The target is the L,D-transpeptidase catalytic domain from Alphaproteobacteria.

Target sequence: MRTLINSLALHLRKAKNTITPIALSTLLSCALLPAGSTYATAGNVRVKIDLSEQKMKVLINGRTRHSWPVSTARRGYRTPVGNYRPTRMHRRYFSKKYNGSPMPHSIFFYGGYAIHGTNQIKRLGRPASHGCIRLHPNNARKLFKLVRNNGPRNTRITIQR

Starting minibinder sequence: MSNVEDMLKNFRSGDSEFSLENFLQLKKYAKENPDKMTAKDYIVLHMAALDVGKEELSDKYLKKFNELKAQ

All structures and effects on binding described here are computed predictions; none has been measured.

What happens if the binder's Asp51, in helix 3, changes to Tyr? The substitution is predicted to be severely damaging. Asp51 forms salt bridges with the target's Arg91 and Arg141, whereas this candidate finds no reliable pose. A bulky, neutral ring is probably a poor replacement for a carboxylate between two positive charges.

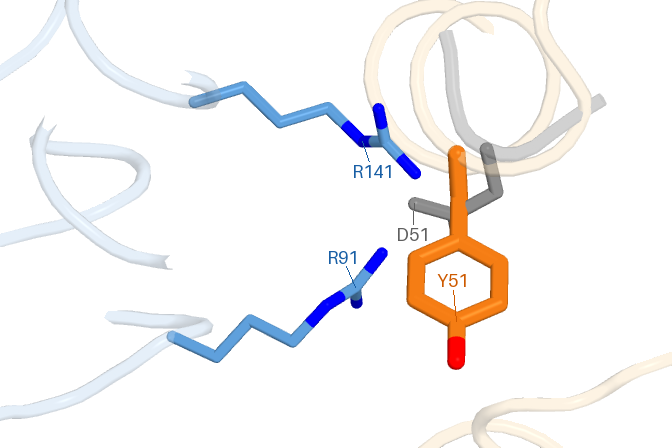
Asp51 to Tyr, overlaid on the earlier pose by target Arg91 and Arg141, with the old side chain gray, the new orange and target residues blue. Here and below, any dashes link polar atoms that lie close in one sampled model; the text follows the consensus of the predictions, so the two can differ.

How does the binder fare with Arg12 to Met, Lys40 to Tyr and Leu50 to Ser? They are expected to hurt badly. Arg12 and Lys40 lie against the target's Phe94, and Leu50 against its helical Pro137, Asn138 and Arg141. No dependable placement emerges. Small, polar serine may leave that helix uncovered, but blame cannot be apportioned.

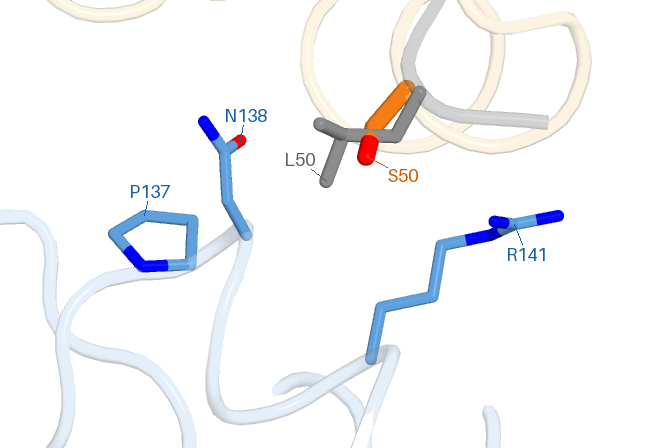
Leu50 to Ser, overlaid on the earlier pose by target Pro137, Asn138 and Arg141.

What about Asp15 to Glu, Leu50 to Gln and Asn66 to Ala? This candidate is predicted to be heavily damaging, and its docking is uncertain. Originally, Asp15 hydrogen-bonds to the backbone of target Arg91, and Asn66 to target Asn119. Alanine's side chain cannot hydrogen-bond, and glutamine makes position 50 polar; either could matter.

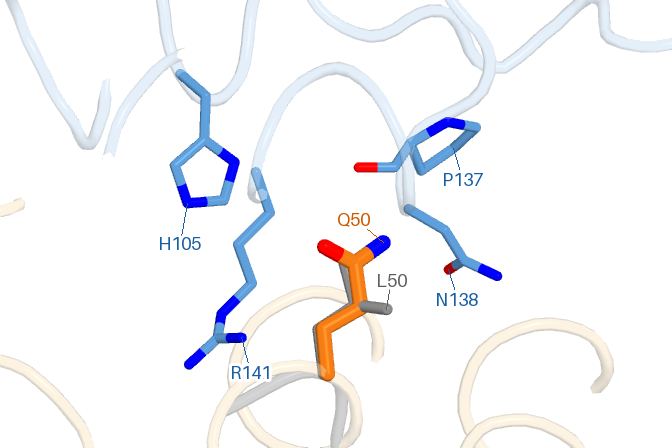
Leu50 to Gln, overlaid on the earlier pose by target His105, Pro137, Asn138 and Arg141.

Suppose we take Leu50 to Met and Phe65 to Gln? The pair is expected to hurt greatly, leaving no trustworthy pose. Phe65, in helix 4, rests on the target's Pro102 and Asn119. Glutamine gives up that aromatic surface, while methionine stays nonpolar but loses leucine's branched shape.

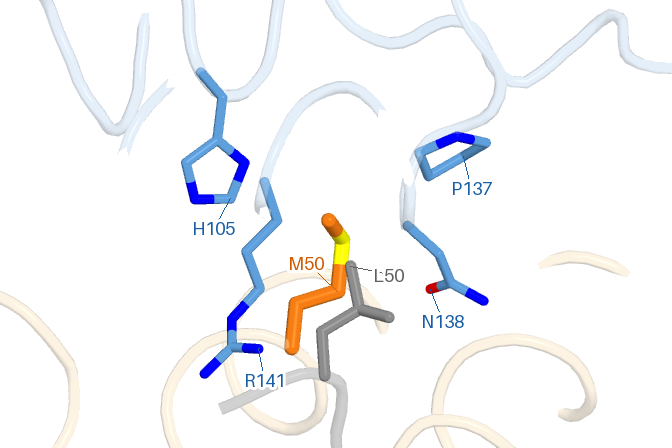
Leu50 to Met, near target His105, Pro137, Asn138 and Arg141.

Where do Phe11 to Ile, Asp15 to Asn and Leu50 to Val lead? The prediction is again severe damage. Phe11, in helix 1, contacts target Arg92 by packing and a backbone hydrogen bond, but the candidate cannot be placed with confidence. Two nonpolar side chains shrink and a negative charge disappears near the target's arginines, with no way to separate the effects.

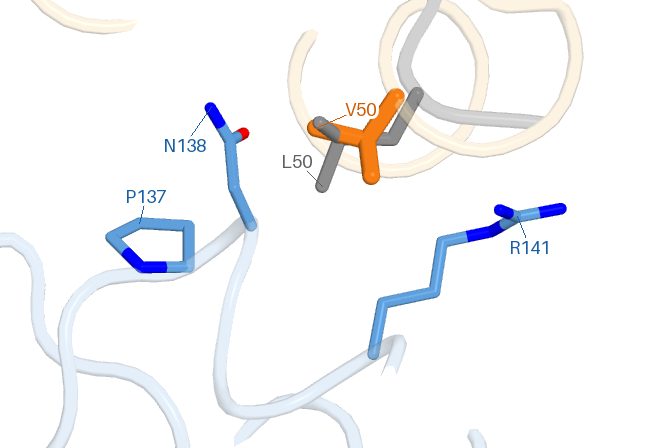
Leu50 to Val, overlaid on the earlier pose by target Pro137, Asn138 and Arg141.

What does Gly14 to Thr do in the loop after helix 1? It is predicted to be highly advantageous. Glycine offers target Arg92 only a backbone hydrogen bond; threonine keeps it and adds another through its hydroxyl. The binder's Asp15 engages target Arg91 and Arg92 more closely, although its Glu17 loses salt bridges to target Arg141 and Lys145. Threonine plausibly also steadies the loop. This candidate becomes the template, the design on which further substitutions are made.

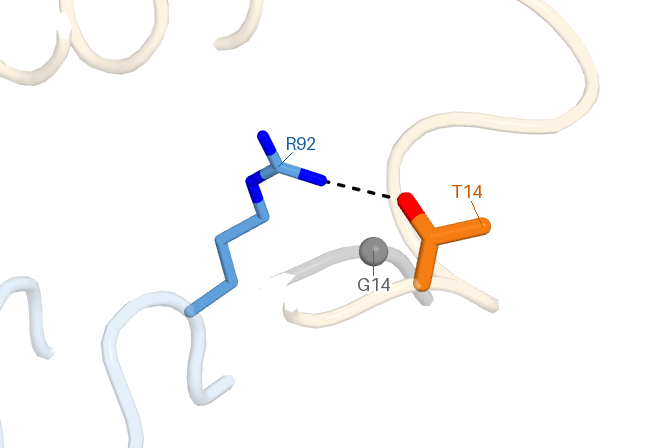
Gly14 to Thr, beside target Arg92.

How do His46 to Tyr, Glu55 to Arg and Ser58 to Val compare with that template? They are expected to hurt considerably. Position 46 moves from target Pro137 to Pro104, position 55 stays on target Asn138, and position 58 loses its faint contact. The binder's Asp15 also loses hydrogen bonds to the target. Reversing a charge near such a basic surface may contribute.

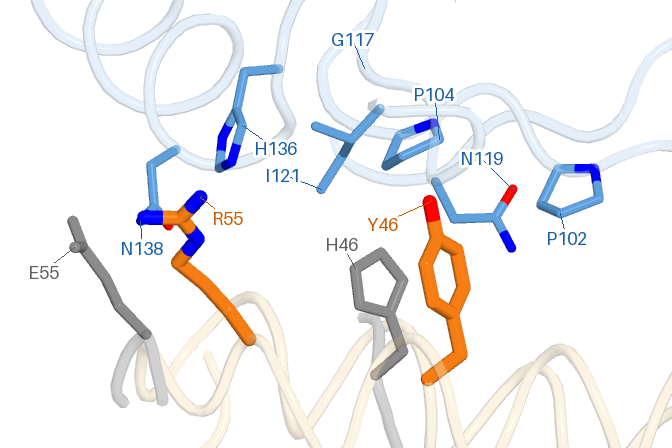
His46 to Tyr and Glu55 to Arg, with target residues including Pro102, Pro104 and Asn138.

And Arg12 to Lys, Leu50 to Tyr and Leu62 to Ile? Major damage is predicted, with no credible pose. In the template, Arg12 touches target Phe94, Leu50 nestles against target Pro104, His105 and Pro137, and Leu62 meets target Asn119 and Ile121. Tyrosine is the largest change in size, making it a suspect, though an unproven one.

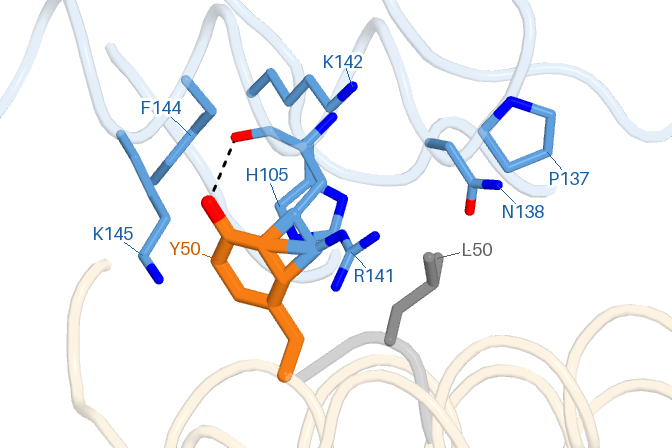
Leu50 to Tyr, with target residues including His105, Pro137 and Arg141.

What follows from Phe11 to Leu with Phe18 to Ala? This candidate is expected to hurt sharply and has no settled position on the target. Phe11 leans on target Arg92, which Phe18, in the loop, only grazes. Removing both rings may weaken the loop's support.

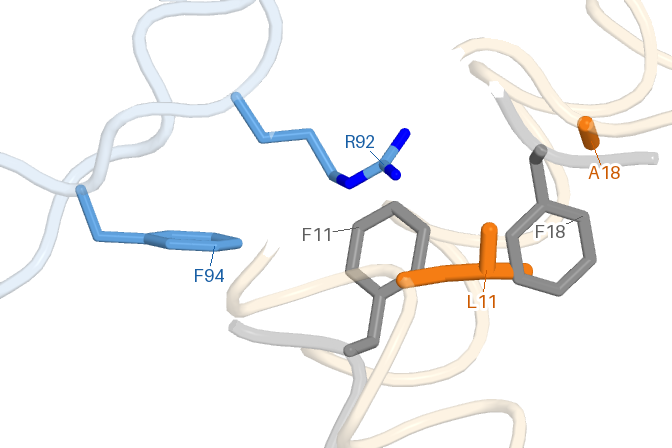
Phe11 to Leu and Phe18 to Ala, near target Arg92 and Phe94.

What is the effect of Asn66 to His, in helix 4? It is predicted to be very damaging. Asparagine hydrogen-bonds to both the backbone and side chain of target Asn119, in a loop; with histidine, the pose becomes unreliable. The ring probably cannot reproduce the amide's geometry.

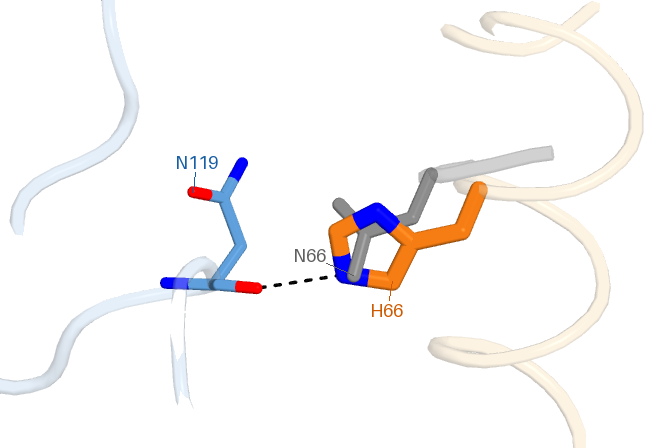
Asn66 to His, beside target Asn119.

How does the template respond to Met47 to Phe and Glu55 to Val? The pair is expected to help. Methionine, in helix 3, covers the target's Phe94, Pro102 and Pro104; phenylalanine also reaches Arg92, and a flat ring suits such aromatic and proline surfaces. Position 55 trades target Asn138 for the nonpolar Pro137. As the binder shifts, its Ser58 gains a hydrogen bond to target Asn119 and its Glu17 regains target Lys145, while Thr14 loses its extra bond. Neither substitution can claim sole credit, and both enter the template.

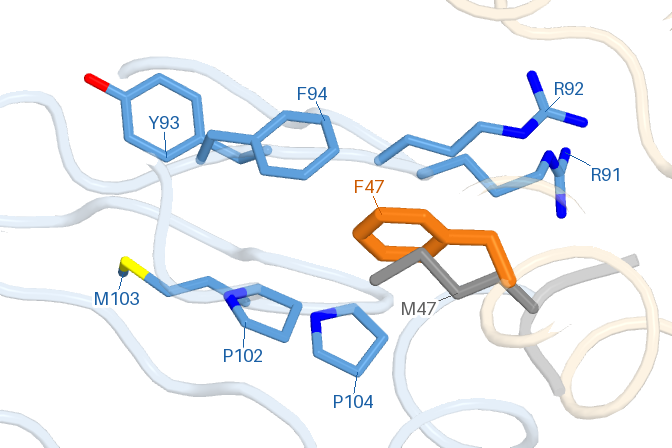
Met47 to Phe, with target residues including Arg92, Phe94, Pro102 and Pro104.

What if we make Leu50 to Tyr alone? It is expected to hurt badly. Tyrosine keeps leucine's contacts with target Pro104 and Pro137, adds His105, and hydrogen-bonds to Pro137 and Arg141. Yet the binder's Asp15 loses contacts with target Arg91, and its Ile43 leaves target Pro102. The larger ring seems to gain locally at the expense of the overall fit.

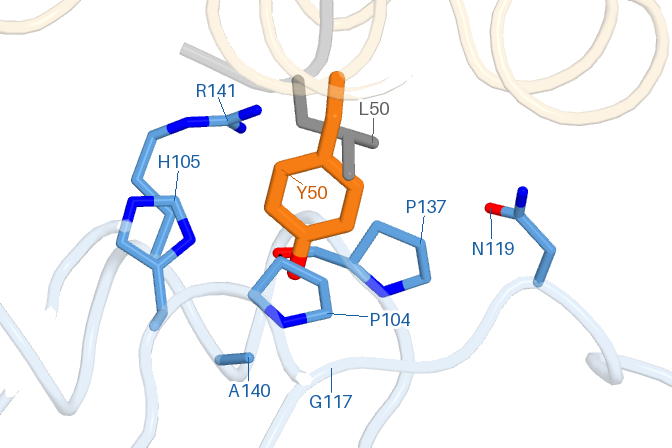
Leu50 to Tyr, with target residues including Pro104, His105, Pro137 and Arg141.

What comes of Phe47 to Met with Val55 to Pro? The combination is predicted to be strongly damaging. The binder shifts, methionine misses target Phe94 and Pro102, and proline loses valine's contact with target Pro137. The salt bridge from binder Asp51 to target Arg92 goes too. Proline may also distort helix 4, so this does not isolate the ring's value.

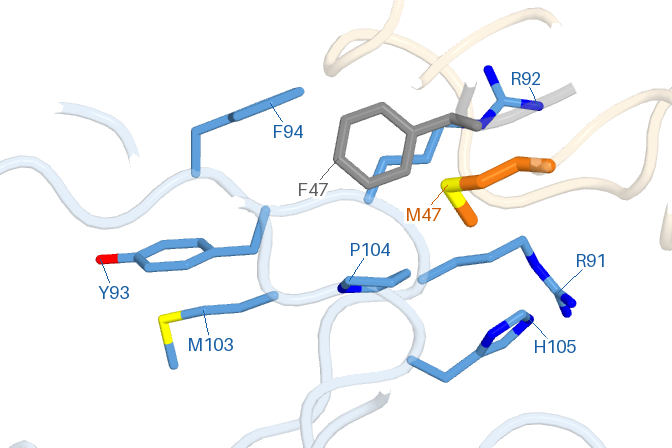
Phe47 to Met, with target residues including Arg91, Arg92, Phe94 and Pro104.

How about Ile43 to Leu and Phe47 to Gly, both in helix 3? These are expected to hurt greatly. Leucine preserves the packing on target Phe94 and Pro102, but glycine holds none of the ring's contacts. The resulting hollow, perhaps with a weakened helix, is the likelier cause.

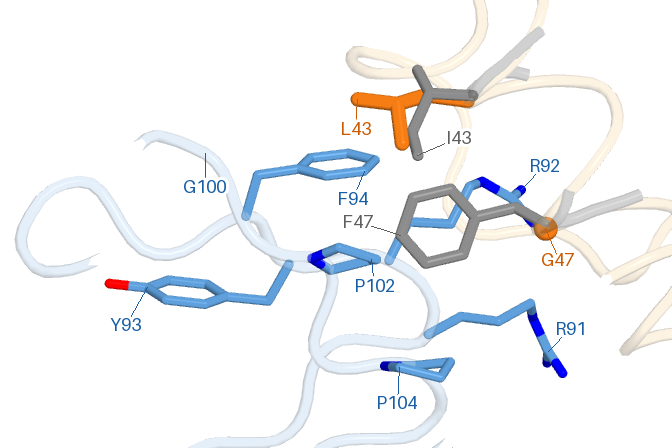
Phe47 to Gly and Ile43 to Leu, with target residues including Arg92, Phe94, Pro102 and Pro104.

What do Phe11 to Met, Arg12 to Pro and Phe47 to Tyr bring? Heavy damage is predicted. Positions 11 and 12 lose touch with the target, and tyrosine gives up target Phe94 while hydrogen-bonding to the backbone of target Tyr93. The binder's Thr14 and Asp15 lose hydrogen bonds to target Arg92 and Arg91, possibly because proline disrupts helix 1 just before their loop.

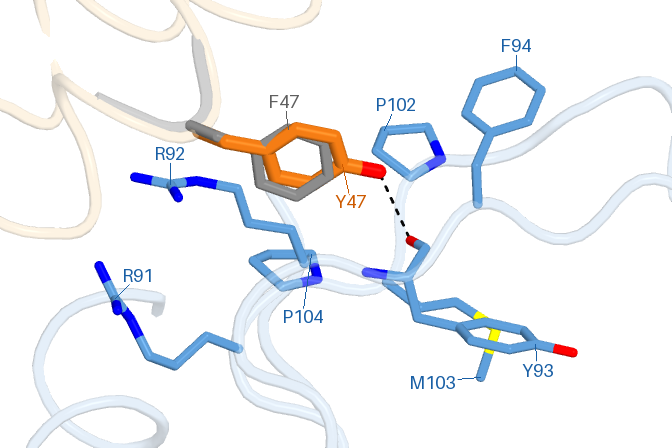
Phe47 to Tyr, with target residues including Arg92, Tyr93 and Phe94.

What should we expect of Val4 to Ala, Ser16 to Glu and Ile43 to Ala? The set is predicted to be advantageous. Position 4 makes no lasting target contact, and position 16 keeps its backbone hydrogen bond to target Arg92. Ala43 retains target Phe94 but releases Pro102, which the binder's Phe65 now meets, while its Phe11 moves from target Arg92 to Phe94. Repacking or the added negative charge could explain the gain. All three join the template.

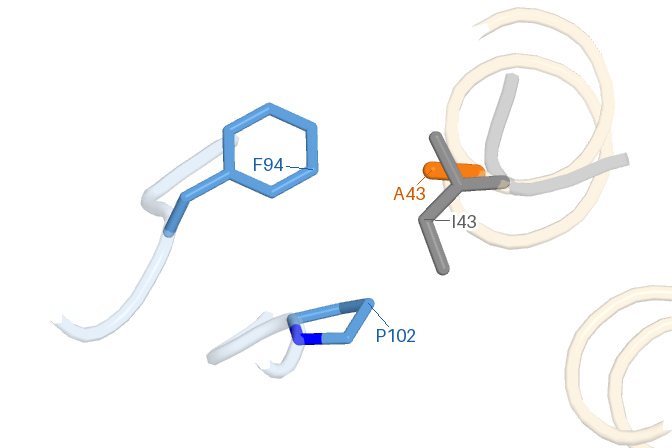
Ile43 to Ala, beside target Phe94 and Pro102.

How do Asn3 to Asp, Asp6 to Lys and Phe11 to Leu fare in helix 1? They are expected to hurt. Positions 3 and 6 stay clear of the target, while position 11 swaps target Phe94 for Arg92. The binder's Glu17 and Asp51 each lose a bond to target Arg141, although the contacts do not reveal which substitution is responsible.

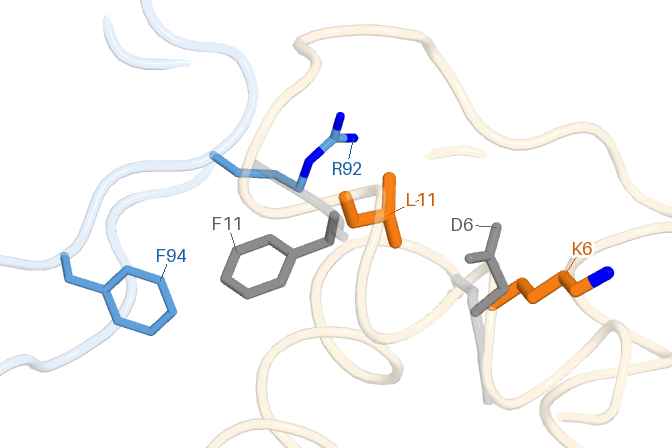
Phe11 to Leu and Asp6 to Lys, with target Arg92 and Phe94.

And Phe18 to Ala by itself? It is predicted to be tolerated, with little change. Alanine loses the ring's contact with target Arg92, but the binder's Phe11 moves over to that arginine, apparently compensating. The template keeps Phe18.

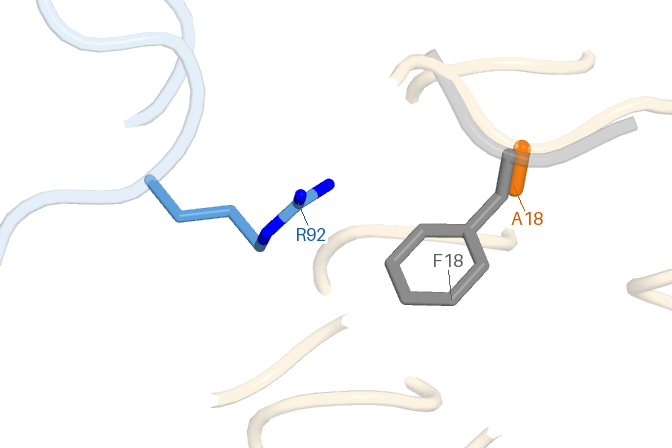
Phe18 to Ala, beside target Arg92.

What results from Phe11 to Leu, Val44 to Ile and Leu45 to Val? This candidate is expected neither to help nor to hurt. Position 11 lets go of target Phe94, Ile44 just brushes it, and position 45 remains out of contact. The ring at 11 therefore seems dispensable in this setting, and the template stands.

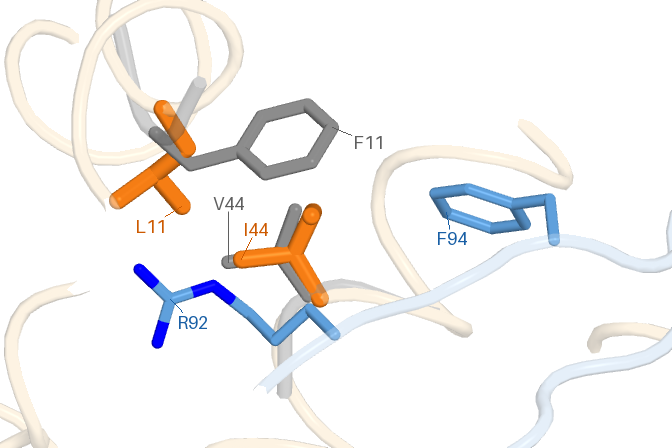
Phe11 to Leu and Val44 to Ile, near target Arg92 and Phe94.

The best design overall carries Ala4, Thr14, Glu16, Ala43, Phe47 and Val55. It is predicted to be far better than the start, with a confidently modelled interface.

Final sequence: MSNAEDMLKNFRSTDEEFSLENFLQLKKYAKENPDKMTAKDYAVLHFAALDVGKVELSDKYLKKFNELKAQ

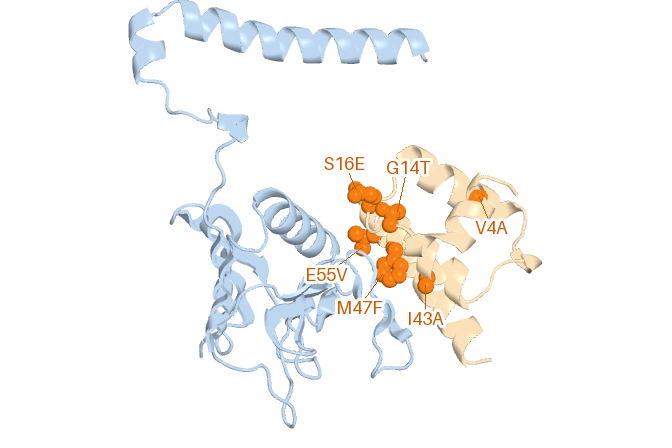
The final complex, with the target pale blue, the binder pale orange and the changed side chains as orange spheres.

What does this target want from a binder? The predictions favor a nonpolar center: phenylalanine at binder position 47 over target Phe94, Pro102 and Pro104, leucine at 50 against target Pro104 and Pro137, and Val55 alongside, with a small residue sufficing at 43. They favor threonine at 14, in a loop whose backbone hydrogen-bonds to target Arg91 and Arg92. Acidic residues suit the basic rim, where binder Asp15 pairs with target Arg148, Glu17 with Arg141 and Lys145, and Asp51 with Arg92. In helix 4, Ser58, Leu62 and Phe65 supply a hydroxyl and packing for target Asn119 and Pro102.

The predictions argue against tyrosine at 50 or 51, and against histidine at 66, even though Asn66 makes no notable contact in the final model. Every candidate replacing Leu50, removing Phe47 or introducing proline fares much worse, though mostly with other substitutions present. The rings at 11 and 18 look individually replaceable in the final template, but losing both is disfavored in an earlier one.